Substitutions in a minibinder against a Shewanella HEPN domain-containing protein

The starting design was a helical minibinder of 81 residues that rested its second and third helices against a HEPN domain-containing protein from Shewanella.

Target sequence: MDTKTRRMRQTASMYLGVSQRLFDTKNGDDGWVGALNAALAIEVFIKSHLAYTDKTVPKKHGLLALFLRLNGREQNHLIKEYKAESEGTQLSGNLKEDLIKFNNLFVDARYIYDKGSIKSTGNDVLLCANILSTIIYSMQGS

Starting design: MSEAEKEAGRARVEEMLDEIRAQLAEVRSLKENGSSDEDIERARDEFKELHRELRRFLSANPHAMGALGSLQELTQELAAL

The predicted pose of the binder on its target:
């Protein structure tokens, strides 16, 4: 695995780690910041897999748009594994729908300034990021 | 939820983490001993199942959700094998 892919995967893991620590502090109102960091982790995990398979990594992104740049075999594997790993959790089990849902966390500064509060605790996006970390680490290896 | 119930949930999580750690050690041992790819893959599949079970438990017990960090670390350890 090349250096760029490894660095991207590590960066995604750092965002996930920050998200986890924010949820661990039990300072309830920080949940949306944790959720935003989990969504960033999801984005960079998908980008790392584009890099892993020698695809162009776009600067601009929607989570679903990034996912759809993967080839069909990669998409099907992620969809199948996500459904299996999310079973019995609060996640829908539908990866494409969840990527659309979680992309709303990226609407620029509007989460902080215009919308006031995010009603969700963000546990679902943290679970999603964790599952994608598991699958992508397995697909890429060491 | 009472503090006793939260503590019981955390104790259960530690038991499940210990099971996952034992399975990681099994995967490591099989690789170090030059076991067949089939045996190693079966052991990796068992790790995935235990990992999935803990994730399901955490989803149902959000007060213990902090253990997702431990699951992430174990994921990275398995990938390094």
């Amino acid at each position: 695995m090349d250096t760029k892919t490894r660095r991207m995967r590590q960066t995604a893991s750092m965002y996930l780690g920050v998200s986890q620590r924010l949820f661990d502090t039990k300072n309830g109102d920080d949940g949306w910041v944790g959720a935003l960091n989990a969504a960033l982790a999801i984005e960079v995990f998908i980008k790392s897999h584009l890099a892993y398979t020698d695809k162009t990594v776009p600067k601009k992104h929607g989570l679903l748009a990034l996912f759809l740049r993967l080839n069909g075999r990669e998409q099907n594997h992620l969809i199948k594994e996500y459904k299996a790993e999310s079973e019995g959790t609060q996640l829908s089990g539908n990866l494409k729908e969840d990527l659309i849902k979680f992309n709303n966390l990226f609407v620029d500064a509007r989460y902080i300034y215009d919308k006031g509060s995010i009603k969700s605790t963000g546990n679902d996006v943290l679970l999603c990021a964790n599952i994608l970390s598991t699958i992508i680490y397995s697909m890429q290896g060491s | 939820m009472s503090e006793a119930e939260k503590e019981a949930g955390r104790a259960r999580v530690e038991e499940m983490l210990d099971e996952i750690r034992a399975q990681l050690a099994e995967v490591r041992s099989l690789k170090e001993n030059g076991s067949s790819d089939e045996d190693i893959e079966r052991a990796r599949d068992e790790f995935k199942e235990l990992h999935r079970e803990l994730r399901r438990f955490l989803s149902a017990n959000p007060h213990a959700m902090g253990a997702l960090g431990s699951l992430q670390e174990l994921t990275q350890e398995l990938a390094a094998l």

On helix 2, binder R52 and R55 formed salt bridges with target E85, while binder R56 and S59 met the target loop from E87 to Q90. Helix 3 set binder L68 against target L126, L127 and N130, and binder Q72 against target S13 and L16. Farther along, binder T75, Q76 and A79 gathered around target Y137. Nothing was tested in the laboratory: all structures and changes in binding were computed.

(1) The first mutant carried M65N/Q76K, and its predicted binding was far worse than that of the starting design. Binder M65 had packed against target N123 and hydrogen-bonded through its backbone to target Q20, while binder Q76 had rested on target Y137. The mutant could not be placed reliably on the target. Lost methionine packing or the added charge may have been responsible, but the two were not separated.

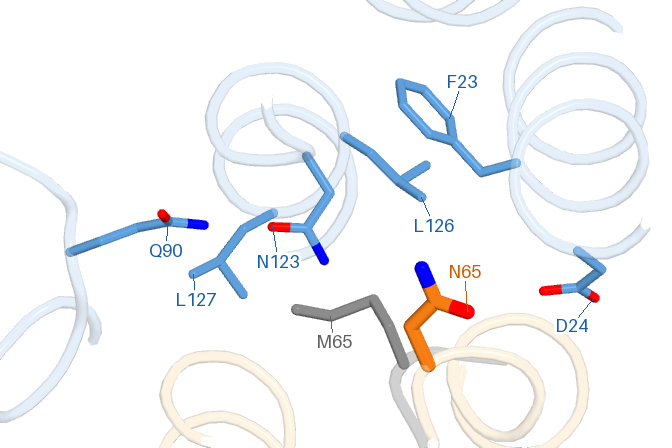
M65N near target Q90, N123 and L126, with the old side chain in gray, the new one in orange and target residues in blue. Dashes in these pictures mark polar contacts in a single prediction; the text goes by what most predictions agree on, which may be fewer bonds.

(2) Predicted binding to the target after R52M was greatly reduced. Binder R52 had paired with target E85 and donated a hydrogen bond to the backbone of target A84. Methionine is also long but can form neither interaction, which may explain why no dependable binding arrangement emerged.

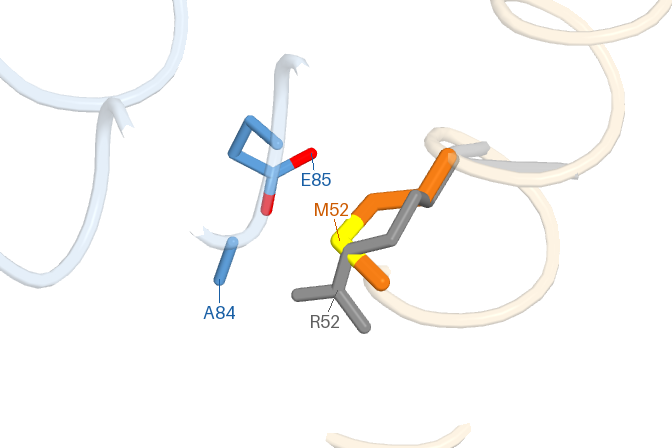
R52M, overlaid on the earlier design's pose, beside target A84 and E85.

(3) With S59E/A79R, the binder was expected to bind much less tightly. Binder S59 had touched target T89 and hydrogen-bonded to the backbone of Q90. Binder A79 had lain against target Y137, with a main-chain hydrogen bond to target S142. The mutant's position was uncertain, suggesting that at least one of these close approaches was unsuited to a long, charged side chain.

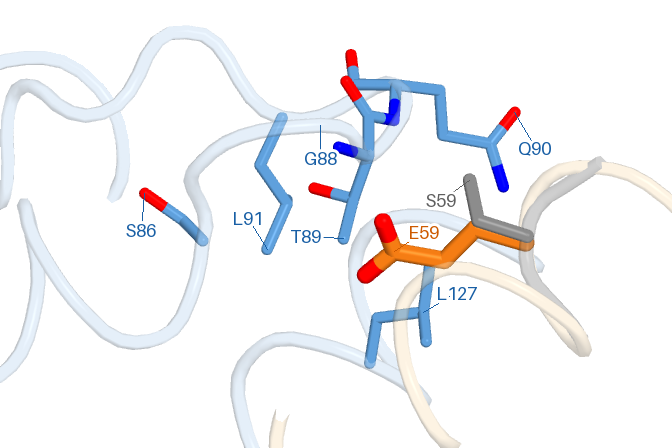
S59E, overlaid on the earlier design's pose, near target G88, T89 and Q90.

(4) R56T, compared with the best design so far, produced much looser predicted binding. Binder R56 had stretched along target E87 and G88, hydrogen-bonding to the E87 backbone. The short, branched threonine probably could not reach this loop, and the complex was no longer well defined.

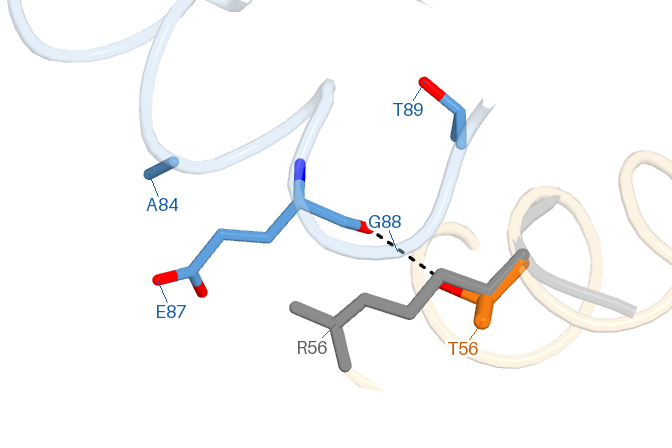
R56T with target A84, E87, G88 and T89.

(5) For E73Q, predicted binding held about level, and the substitution was not kept. Neither side chain at this helix 3 position made a lasting contact with the target. Elsewhere, binder R56 gained a salt bridge with target E87, while hydrogen bonds were lost from binder R55 to target N130 and T134 and from the binder L68 backbone to N130. These changes may have offset one another.

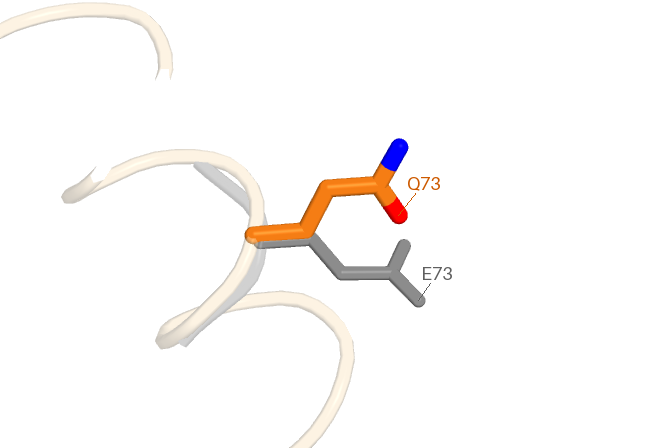
E73Q, with no target residue close enough to be drawn.

(6) After R55Y/Q72N, computed binding fell sharply, and the binder had no settled position. Besides pairing with target E85, binder R55 had packed against target L127 and I131 and hydrogen-bonded to N130 and T134. Binder Q72 had reached the backbone of target S13 and rested on L16. Tyrosine lacks arginine's charge and flexibility, and asparagine is shorter than glutamine, so either substitution could have done the damage.

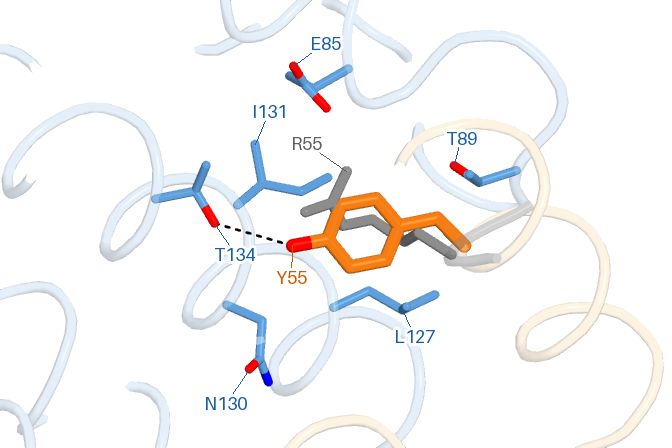
R55Y among target E85, L127, N130, I131 and T134.

(7) With E41Q, the binder was expected to bind about as tightly as before. Neither glutamate nor glutamine at this helix 2 position engaged the target consistently. The starting design remained the best design so far.

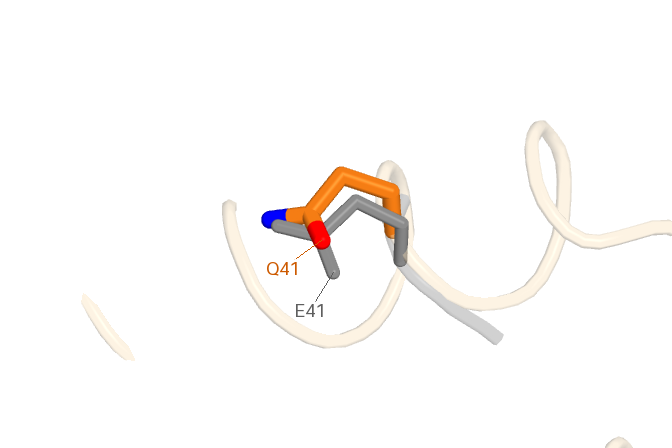
E41Q, with no target residue near enough to show.

(8) K48R/E49R produced tighter predicted binding than the starting design, and both substitutions were carried forward. On helix 2, binder position 48 only grazed target S138 before and after, and position 49 had no persistent contact. Binder Q72 exchanged its hydrogen bond to the target S13 backbone for bonds to the S13 and S133 side chains, while binder R52 and L68 lost their hydrogen bonds to target A84 and N130, respectively. Extra positive charge may have suited the acidic target surface around E81 and E85, although neither substitution was tried alone.

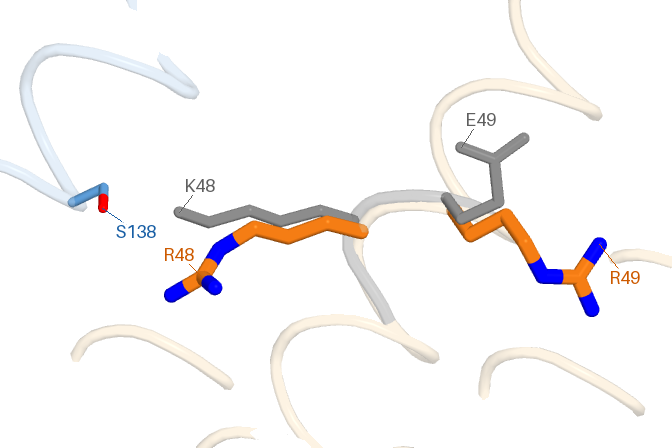
K48R/E49R with target S138.

(9) For A80V, predicted binding worsened markedly. Near the end of helix 3, alanine and valine alike only brushed target S142, and binder L68 gained packing against target Q20. These contacts did not explain the loss, though valine's weaker preference for helices may have contributed.

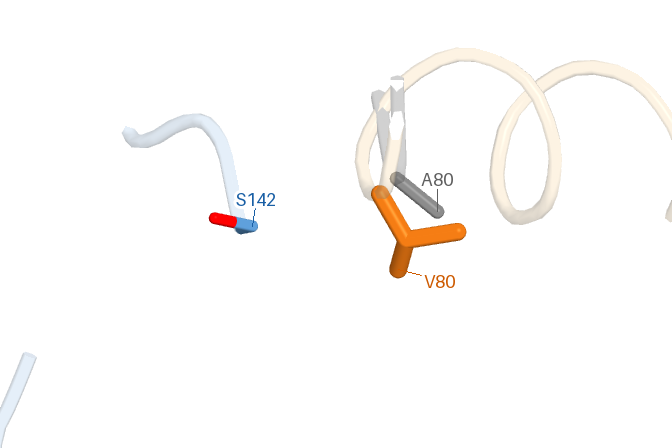
A80V beside target S142.

(10) Modelled binding after Q76R/A80S was reduced. Binder R76 rested on target Y137 as the glutamine had, and binder S80 stayed in marginal contact with target S142. Binder Q72, however, lost its hydrogen bond to target S13, a possible cause that could not be assigned to either substitution.

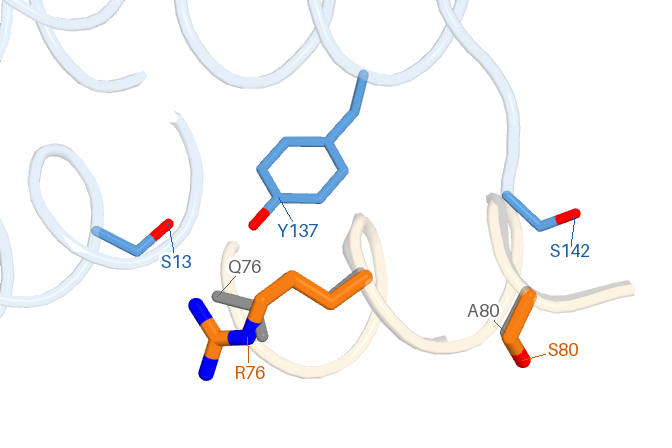
Q76R/A80S with target S13, Y137 and S142.

(11) With H63F/L78A, the binder was expected to bind much more tightly, and this mutant became the best design so far. Neither binder position 63, in a loop, nor position 78, in helix 3, held a stable contact with the target before or after. The contacts therefore left the gain unexplained. An effect on the binder's own packing was possible, from either substitution or both.

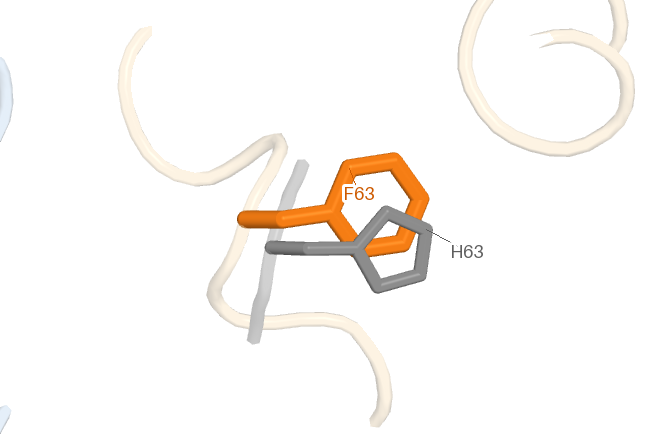
H63F, with no target residue within drawing distance.

(12) Q72E/T75I, compared with the best design so far, produced much looser predicted binding. Binder E72 kept the hydrogen bonds to target S13 and S133 and the packing against L16. Binder T75 had touched target Y137 in that design, and I75 touched target T134 as well. Lost contacts thus could not account for the decline. Partly burying a negative charge beside target L16 may have been costly, but a penalty from the isoleucine could not be excluded.

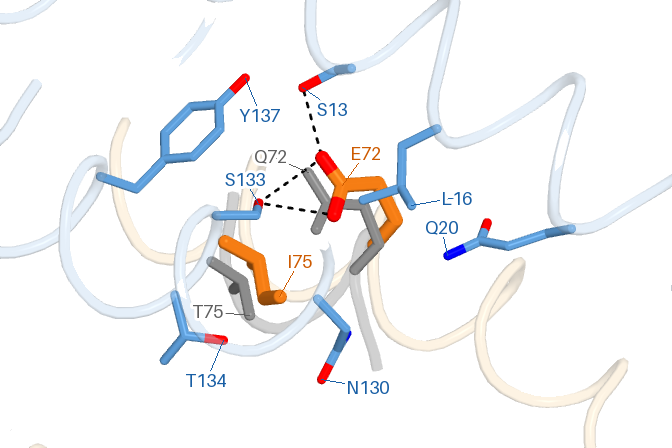
Q72E/T75I with target S13, L16, S133, T134 and Y137.

(13) For R55Y/A79L, predicted binding worsened greatly, and no trustworthy complex was obtained. Tyrosine could not reproduce the salt bridge from binder R55 to target E85, and leucine may have crowded the spot where binder A79 met target Y137 and S142. Both positions had also been changed in earlier mutants that fared poorly, though never singly.

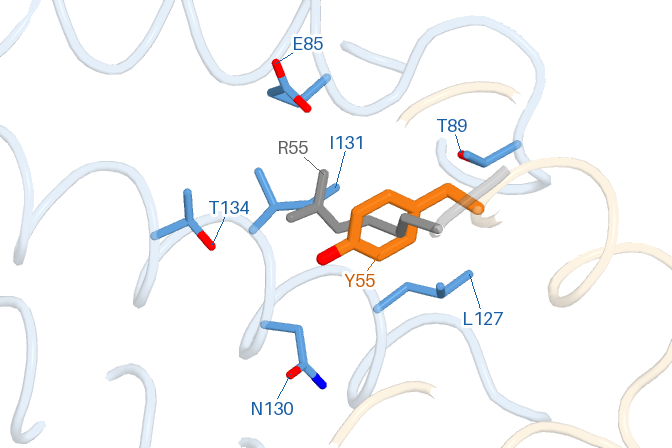
R55Y surrounded by target E85, T89, L127, I131 and T134.

(14) Predicted binding after S35A was essentially unchanged, and the substitution was not retained. This binder loop position had no regular contact with the target as serine or alanine, so its hydroxyl appeared to matter little.

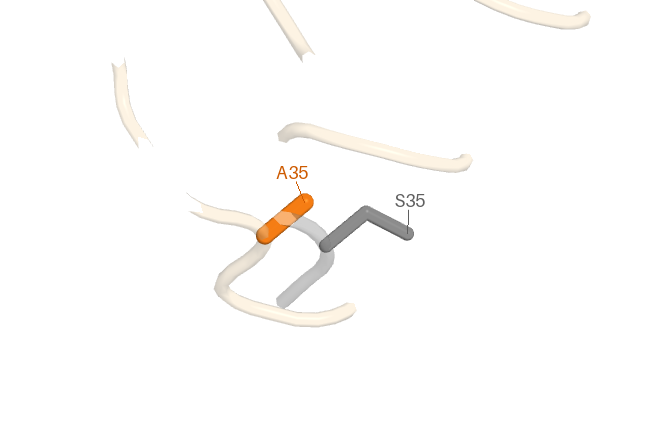
S35A, with no target residue close enough to appear.

(15) With Q72Y, the binder was expected to bind far less tightly. Binder Q72 had lain against target L16 while hydrogen-bonding to target S13 and S133, whereas the mutant found no convincing placement. A bulky, rigid ring probably could not fit where the slender amide had bridged the serines.

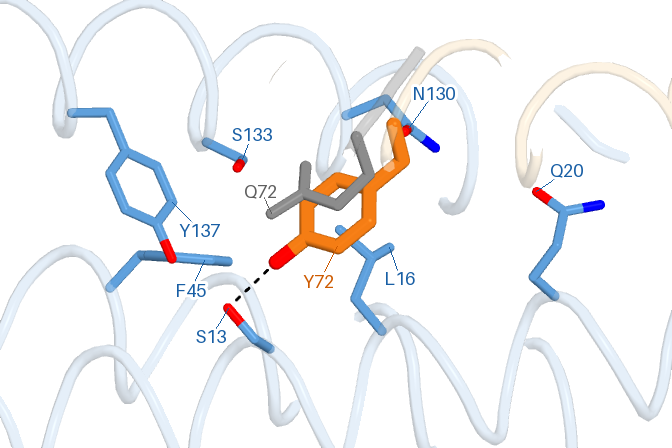
Q72Y among target S13, L16, S133 and Y137.

(16) E41Q, now made in the design carrying K48R/E49R/H63F/L78A, produced tighter predicted binding and was kept. Binder position 41 still made no lasting target contact, but binder R48 gained salt bridges with target E81 and E85 and packed against T134. Removing a negative charge two helical turns away may have freed the arginine to turn toward the target. This would fit the neutral result in mutant 7, which had lysine at position 48, although the two backgrounds also differed elsewhere.

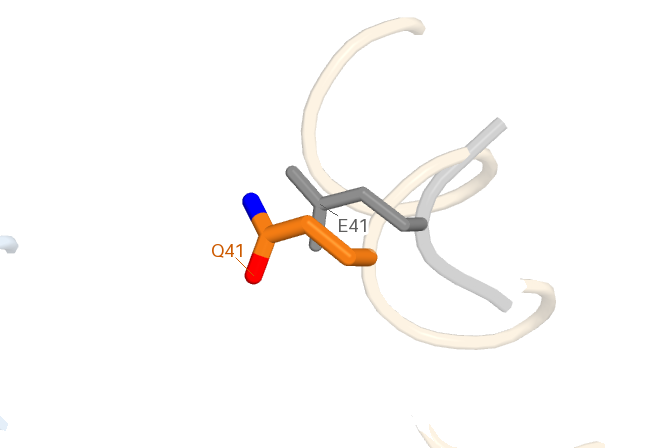
E41Q, with no target residue lying close enough to include.

(17) For S59D/A79E, predicted binding dropped steeply, and the binder's placement became unreliable. Binder S59 had fitted against target T89 and the Q90 backbone, and binder A79 against target Y137, G141 and S142. As in mutant 3, charged side chains replaced both small residues, and crowding or the cost of shedding water at either site was a plausible cause.

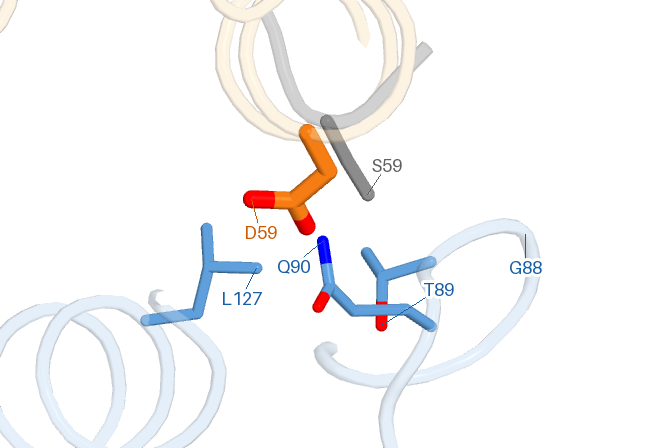
S59D, overlaid on the earlier design's pose, near target G88, T89, Q90 and L127.

The best design overall was mutant 16, which carried E41Q/K48R/E49R/H63F/L78A and was predicted to bind far better than the starting design, with a well-defined interface.

Final design: MSEAEKEAGRARVEEMLDEIRAQLAEVRSLKENGSSDEDIQRARDEFRRLHRELRRFLSANPFAMGALGSLQELTQEAAAL

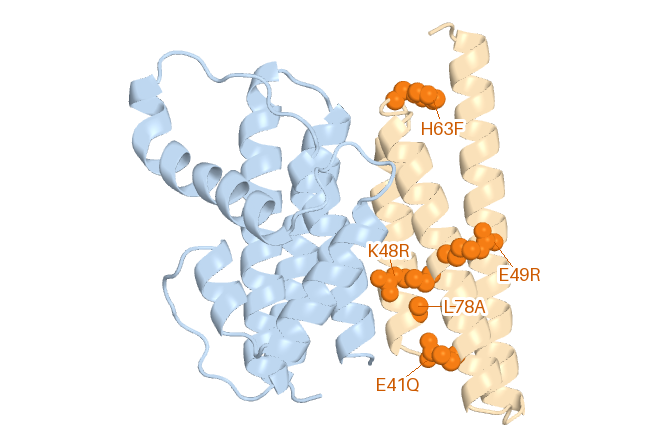
The final complex, with the target in pale blue, the binder in pale orange and the side chains that differ from the start as orange spheres.

Against this target, the predictions favored arginines along binder helix 2: R48, R52 and R55 paired with the acidic target patch of E81 and E85, and R56 reached the target backbone at A84 and E87. On helix 3, they favored a neutral amide at binder Q72, spanning target S13 and S133. Binder L68, which was never varied, supplied hydrophobic packing against target L126 and L127, while binder T75, Q76 and A79 covered target Y137. Small residues appeared preferable at binder positions 59 and 79, although that evidence came only from paired substitutions.

The predictions argued against removing binder R52 or R56, against tyrosine at position 72 and valine at position 80, and, less directly, against tyrosine at position 55 or a charge at position 72. Every retained substitution was made at a position with little or no target contact at the time. The favored course was therefore to preserve the central contacts and adjust the residues around them, including making helix 2 more positive.